Biochemist: Our starting design is a 93-residue minibinder against a bacterial 4,5-dioxygenase.

Binder: GLEGMTFDQTQDLFNYADESKQSAKKRAAKTTDPEVLAIANDIMERADFMMGVTDKVMEAQAGRIDGFEEYASQVSDADIAAFKARVEELEAQ

Target: MNEPSSNNEPRRPVNTHKAYHAHVYFEQETLEFARQLCTEAGERFNLRVGRFHEKPVGPHPKWSCQISFGTADFDQLVPWLDEHRQGLSILIHGLTGNDLEDHTRYAYFLGDPVELDVSMFAAQ

Backbone model:
């Protein structure tokens, strides 16, 4: 489905889900900064920080690290990430049990968007 | 097994196992209690197995390798429950 919403503000997150992933994208040159950023987020907000993947994983075409968080942390974590990410792109998406919707309809970016490979979800 | 899990759920299981492994490793490094050490080592071993399998499942879900059903069947619901119970047991020590 590729229908636009004429009233959407594509850059503003709305806290409407029970659970979220943030994916902090990086490259070899920014790995150490991404490690510092994600580690601090995890410690500051008591959140699970995943493996620093130095390869594409799932729909993510760049290297990435996942931060798992919920409704209660959204209003503090998301602005903090945006303030401290410098030039990195970060995907924020909801977790509804539908991978396709979560990576399209319920996804937005801090910084430059990253083109996700959502074709893997089309068969779901 | 992992057959009914979404990609995000599989990735979350991988990261849960990794976090639990790191916590058990830290606990093992500072304990002198043989019971605590045995539980921590068991957690690390189980986490390594689960992480290896979930990594393959995620690759298969992405279409990068074949064998989704073969990999997904290697970690049962009982395996996941037993892992969680061991993590809780370590925390109770």
């Amino acid at each position: 489905m590729n229908e636009p919403s004429s009233n959407n503000e594509p850059r503003r997150p709305v806290n409407t889900h029970k659970a979220y992933h943030a994916h902090v994208y990086f490259e070899q040159e920014t790995l150490e900064f991404a490690r510092q950023l994600c580690t601090e987020a995890g410690e500051r907000f008591n959140l699970r920080v995943g493996r620093f993947h130095e390869k594409p994983v799932g729909p993510h075409p760049k290297w990435s690290c996942q931060i798992s968080f919920g409704t209660a942390d959204f209003d503090q974590l998301v602005p903090w990430l945006d303030e401290h990410r410098q030039g990195l792109s970060i995907l924020i998406h909801g977790l509804t049990g539908n991978d396709l919707e979560d990576h399209t309809r319920y996804a937005y970016f801090l910084g430059d968007p990253v083109e996700l490979d959502v074709s893997m979800f089309a068969a779901q | 097994g992992l057959e009914g899990m979404t990609f995000d759920q599989t990735q979350d299981l991988f990261n849960y196992a990794d976090e639990s492994k790191q916590s058990a490793k830290k606990r093992a490094a500072k304990t002198t209690d043989p019971e605590v050490l045995a539980i921590a080592n068991d957690i690390m071993e189980r986490a390594d197995f689960m992480m290896g399998v979930t990594d393959k499942v995620m690759e298969a879900q992405a279409g990068r390798i074949d064998g989704f059903e073969e990999y997904a069947s290697q970690v049962s619901d009982a395996d996941i429950a037993a892992f969680k119970a061991r993590v809780e047991e370590l925390e109770a020590q």

How does it sit?

Structural biologist: None of these binders has been made or assayed; all structures and binding effects are predictions. The binder's first helix supplies most contacts, from Phe7 against target Val57, Gly58, Pro59, Met120 and Phe121 to Asp18 and Glu19, paired with target Arg51 and Arg48. On its second helix, Asp55 pairs with target Lys55.

Biochemist: What does the binder replacement D8Q do?

Structural biologist: It is predicted to diminish binding sharply. Asp8 rests against target His21 and Leu95 and hydrogen-bonds through its backbone to Asp99, despite the like charges of target Asp99 and Asp102. Gln8 only grazes this site, and neighbouring contacts with target Gln66 and His21 are lost. Its extra length may outweigh any relief from repulsion.

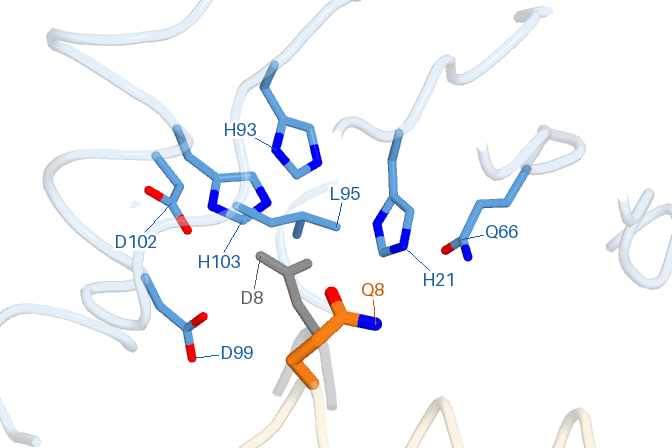
D8Q near target His21, Leu95 and Asp99, with the old side chain gray, the new one orange and target residues blue. Here and below, any dashes link polar atoms that lie close in one sampled model; some don't hold up in repeat predictions, and the text doesn't count them.

Biochemist: And F7V?

Structural biologist: Predicted binding is about the same. Valine keeps target Pro59, Phe121 and the backbone hydrogen bond to Asp99, while giving up Val57, Gly58 and Met120. Shifting contacts elsewhere may compensate. The starting design remains the current lead.

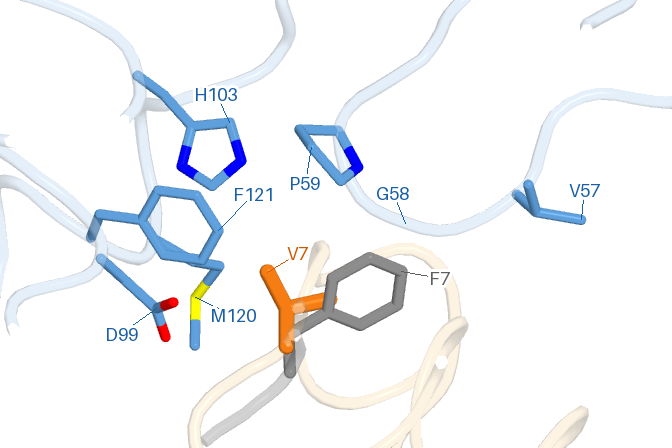
F7V beside target Pro59, Asp99 and Phe121.

Biochemist: What about D18W?

Structural biologist: That is expected to help. The salt bridge to target Arg51 gives way to tryptophan lying against Gly50 and Arg51, where its broad ring plausibly buries more surface. This mutant becomes the current lead.

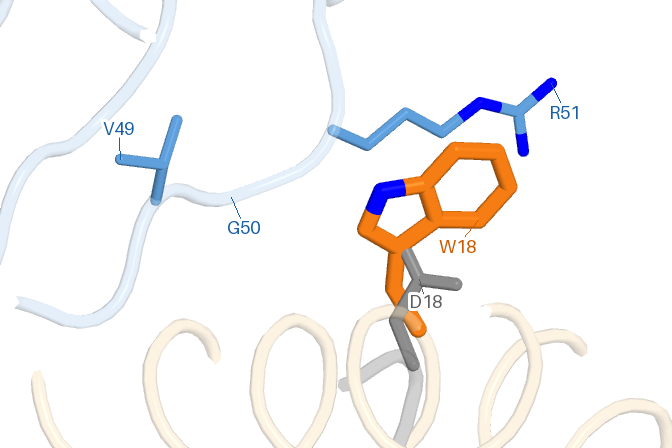
D18W beside target Gly50 and Arg51.

Biochemist: And adding Q11L?

Structural biologist: It is expected to enhance affinity, and it is carried forward. Both side chains lean on target Gln66 from the first helix, so the contacts don't explain the gain. Leucine may simply be easier to bury than an amide.

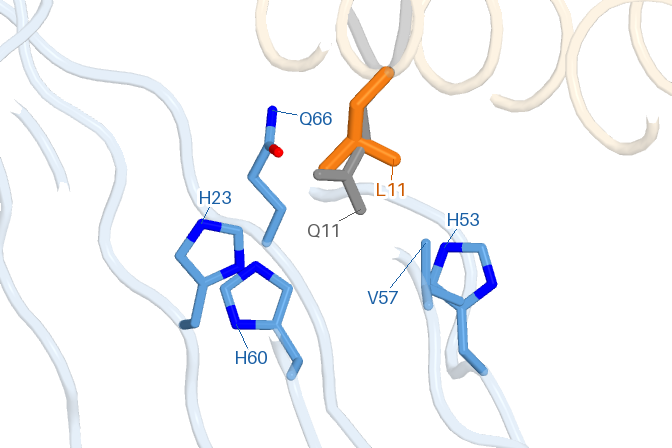
Q11L among target His53, Val57 and Gln66.

Biochemist: How about N15D with Q61M?

Structural biologist: Predicted binding hardly moves, so neither is kept. Like asparagine, Asp15 touches target Gly50 and hydrogen-bonds to the Arg51 backbone. Binder position 61, on the second helix, only brushes target Met120 either way.

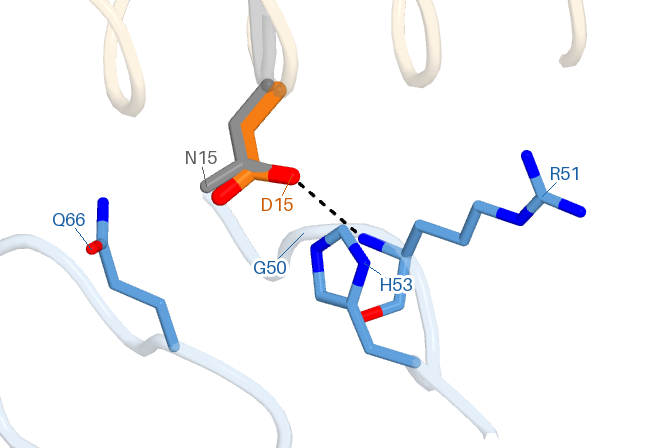
N15D beside target Gly50 and Arg51.

Biochemist: L11P with N15Y?

Structural biologist: Predicted binding is far weaker. In the current lead these positions meet target Gln66, Gly50 and Arg51, but the mutant cannot be placed reliably. Proline could disrupt the helix, or tyrosine could crowd the interface.

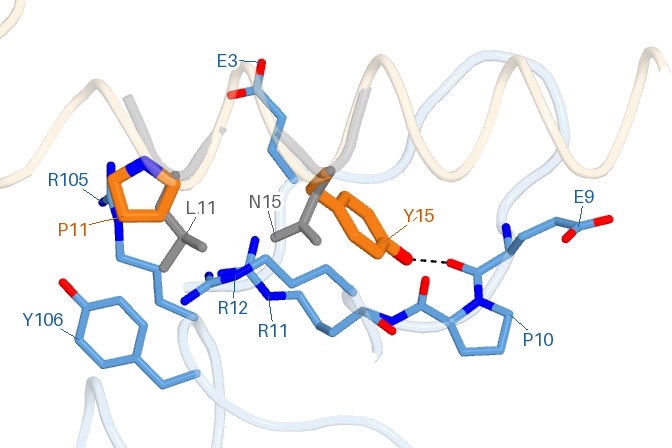
L11P and N15Y, with the old binder overlaid on the new pose near target Arg11, Arg12 and Tyr106.

Biochemist: What happens with D55L?

Structural biologist: It is expected to hurt badly. The salt bridge to target Lys55 disappears, leucine finds no lasting partner, and the binder sits differently. That charge pair may help set its orientation.

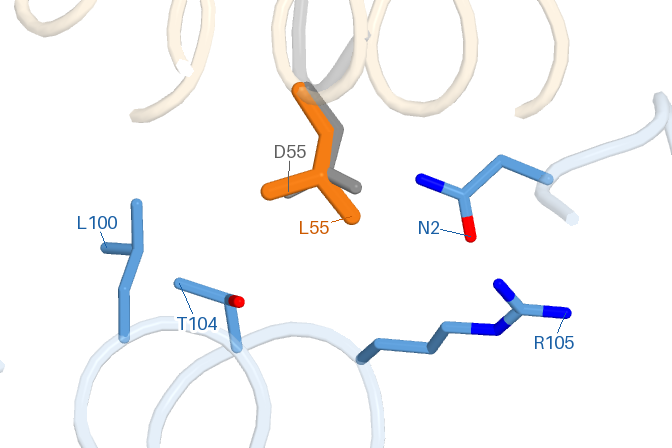
D55L, with the old binder overlaid on the new pose near target Leu100, Thr104 and Arg105.

Biochemist: And D8Q together with R64T?

Structural biologist: The pair is expected to reduce affinity greatly. No dependable pose emerges to read contacts from. D8Q was already unfavorable alone; the effect of replacing Arg64, a binder loop residue that hydrogen-bonds to the target's Gly58 backbone, remains unclear.

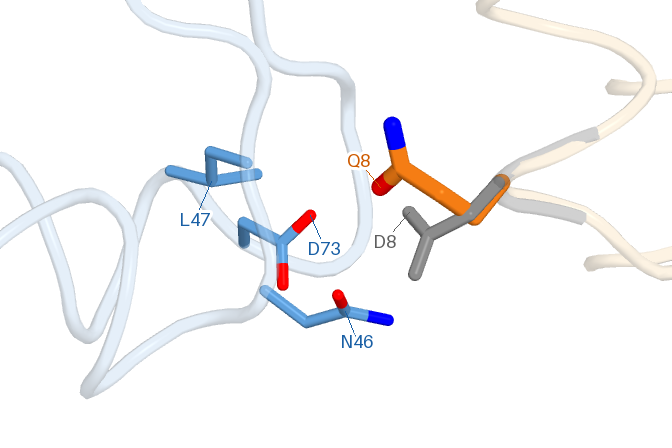
D8Q, with the old binder overlaid on the new pose near target Asn46, Leu47 and Asp73.

Biochemist: What about D8S with W18D?

Structural biologist: Together they are predicted to boost binding. Ser8 gives up target His21 and Leu95, but keeps the backbone hydrogen bond to Asp99 and adds another to that residue. Binder Thr6 also settles against Asp99, while Asp18 trades the ring contacts for its original salt bridge to target Arg51. A small, neutral donor plausibly suits the acidic patch, though the replacements aren't assessed separately here. The current lead now has Ser8, Leu11 and Asp18.

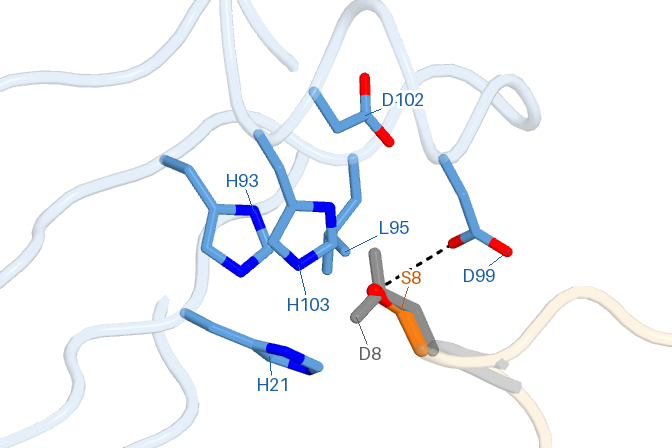
D8S near target His21, Asp99 and Asp102.

Biochemist: How does D55S fare?

Structural biologist: Predicted binding is weaker. Serine, like leucine, loses target Lys55 and makes no persistent contact, suggesting that polarity cannot stand in for aspartate's charge and reach.

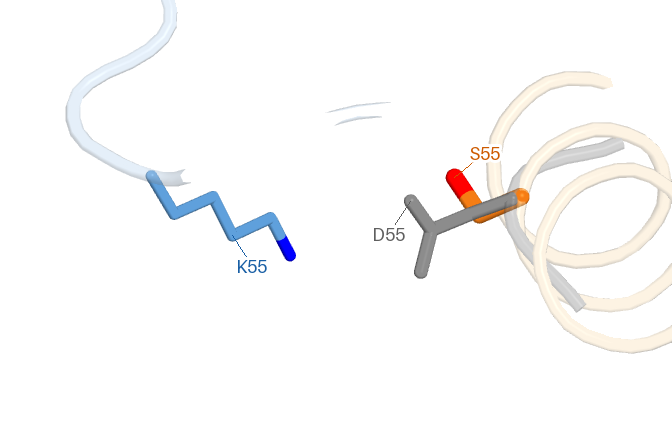
D55S beside target Lys55.

Biochemist: And F7H?

Structural biologist: Expected affinity is essentially unchanged. Histidine loses target Val57 but retains Gly58, Pro59, Met120, Phe121 and the backbone bond to Asp99. Its ring seems an adequate substitute, though the current lead keeps Phe7.

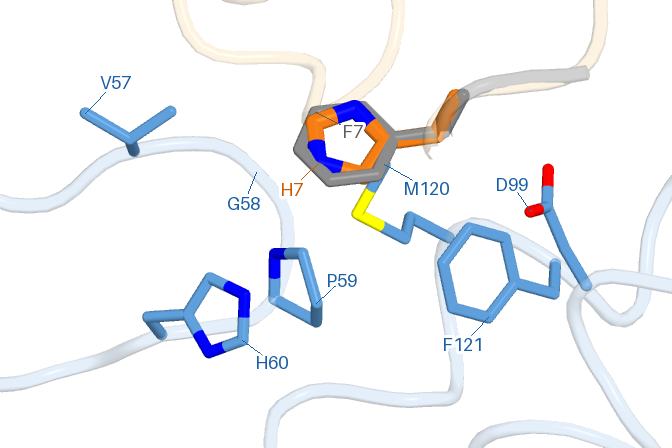
F7H among target Pro59, Met120 and Phe121.

Biochemist: F14W with D18Q?

Structural biologist: That combination is predicted to diminish binding markedly. On the first helix, Phe14 lies against target Arg51 and His53, whereas Trp14 keeps only Arg51. Gln18 loses the salt bridge, and binder Asp55 switches from target Lys55 to Arg51. The rearranged charge pairs may be costly, but neither replacement can be singled out.

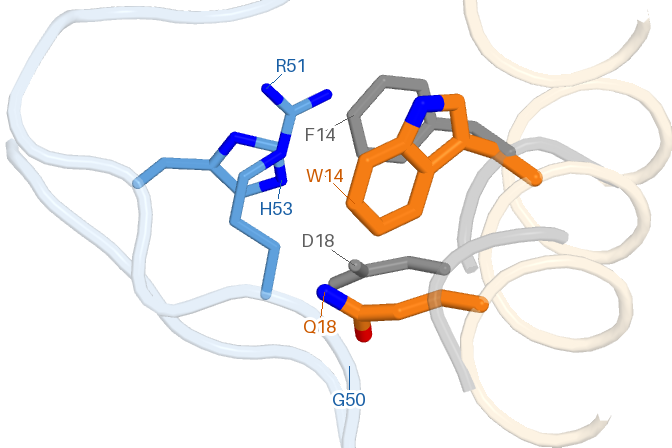
F14W and D18Q beside target Gly50, Arg51 and His53.

Biochemist: What of S8T with Y16F?

Structural biologist: This mutant is expected to hurt binding. Thr8 still hydrogen-bonds to target Asp99 but loses the backbone bond, and binder Thr6 and Asp12 no longer nestle against target Asp99 and His21, respectively. Either ring at binder position 16 rests on target Arg48. Threonine's branch might crowd the start of the helix, although Y16F could contribute too.

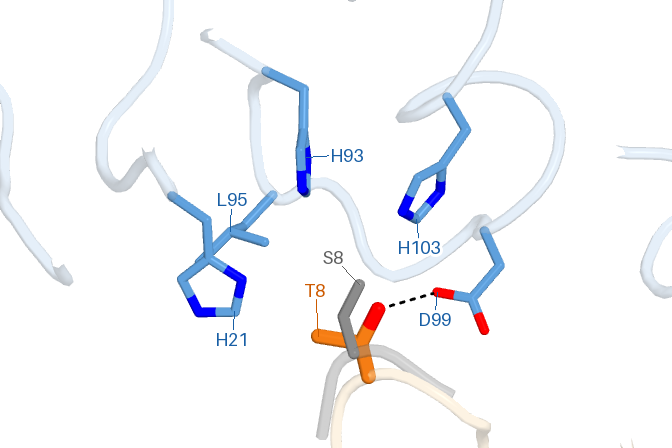
S8T near target His21, Leu95 and Asp99.

Biochemist: And F7L with E19Y?

Structural biologist: They are expected to reduce affinity. Leu7 keeps target Gly58, Phe121 and the Asp99 bond, but loses Val57, Pro59 and Met120. Tyr19 touches target Arg48 without a salt bridge. New hydrogen bonds to target Ser68 and Gln66 apparently don't compensate. Since valine is tolerated at position 7, the lost charge is a plausible but unconfirmed cause.

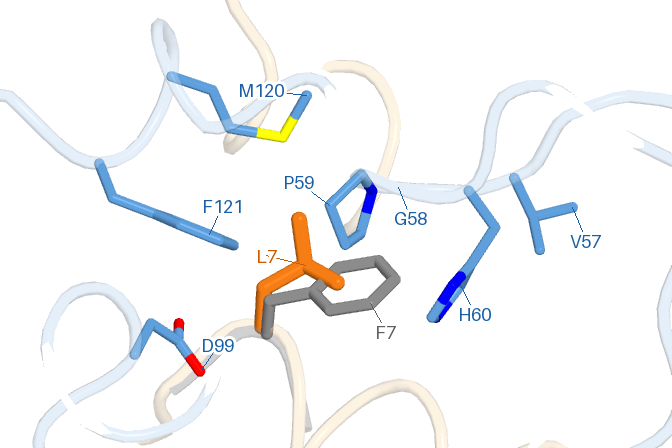
F7L near target Gly58, Pro59 and Phe121.

Biochemist: What does E19D do?

Structural biologist: It leaves predicted binding about level and is not adopted. The shorter acid preserves both the close contact and the salt bridge with target Arg48, so exact length seems unimportant.

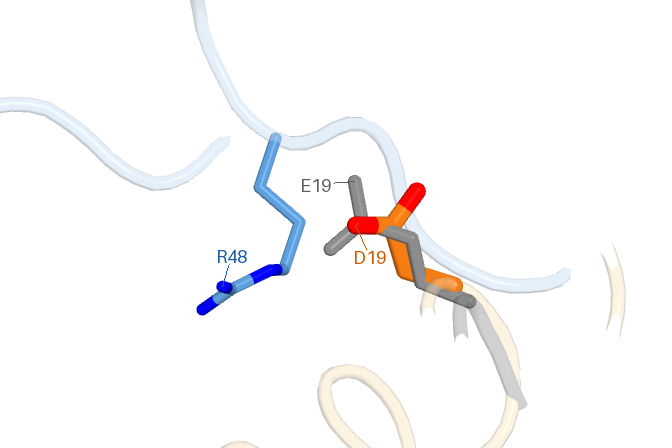
E19D beside target Arg48.

Biochemist: And F7S with D18I?

Structural biologist: Predicted binding is much weaker, and the pose is too uncertain to interpret. Removing both the ring beside target Pro59 and Phe121 and the acid facing target Arg51 may loosen both ends of the helix's contact strip.

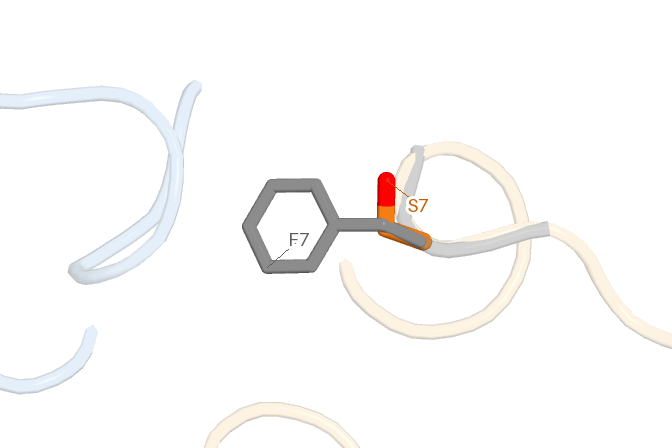
F7S, with the old binder overlaid on the new pose and no target residue near enough to draw.

Biochemist: Which design comes out best overall?

Structural biologist: The one carrying D8S and Q11L, with position 18 back to aspartate. Its predicted binding is far stronger than the starting design's, and its interface is modelled with confidence.

Sequence: GLEGMTFSQTLDLFNYADESKQSAKKRAAKTTDPEVLAIANDIMERADFMMGVTDKVMEAQAGRIDGFEEYASQVSDADIAAFKARVEELEAQ

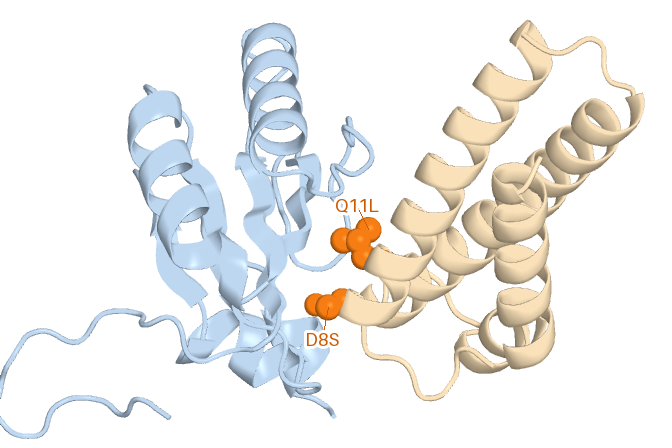
The whole complex, with the target pale blue, the binder pale orange and the D8S and Q11L side chains as orange spheres.

Biochemist: So what does this target want from a binder?

Structural biologist: The predictions favor a helix whose start hydrogen-bonds to target Asp99, with a small, neutral serine at binder position 8. Position 7 covers the patch around target Pro59 and Phe121, where phenylalanine, histidine and valine serve similarly. Leucine is preferred over glutamine at 11, against target Gln66. The best model also keeps binder Asp12 bonded to target His21 and Gln66, Phe14 against target Arg51 and His53, and Asn15 bonded to the target's backbone.

For the target's basic residues, the predictions favor aspartate at binder position 55 facing Lys55, and either acid at 19 facing Arg48. Position 18 can meet target Arg51 with aspartate or tryptophan, the latter doing better in the direct comparison.

They argue against glutamine at 8 and against removing the acid at 55. With less certainty, because these come in pairs, they also discourage proline at 11 with tyrosine at 15, tryptophan at 14 with glutamine at 18, threonine at 8 with phenylalanine at 16, and shrinking position 7 while removing the acid at 18 or 19.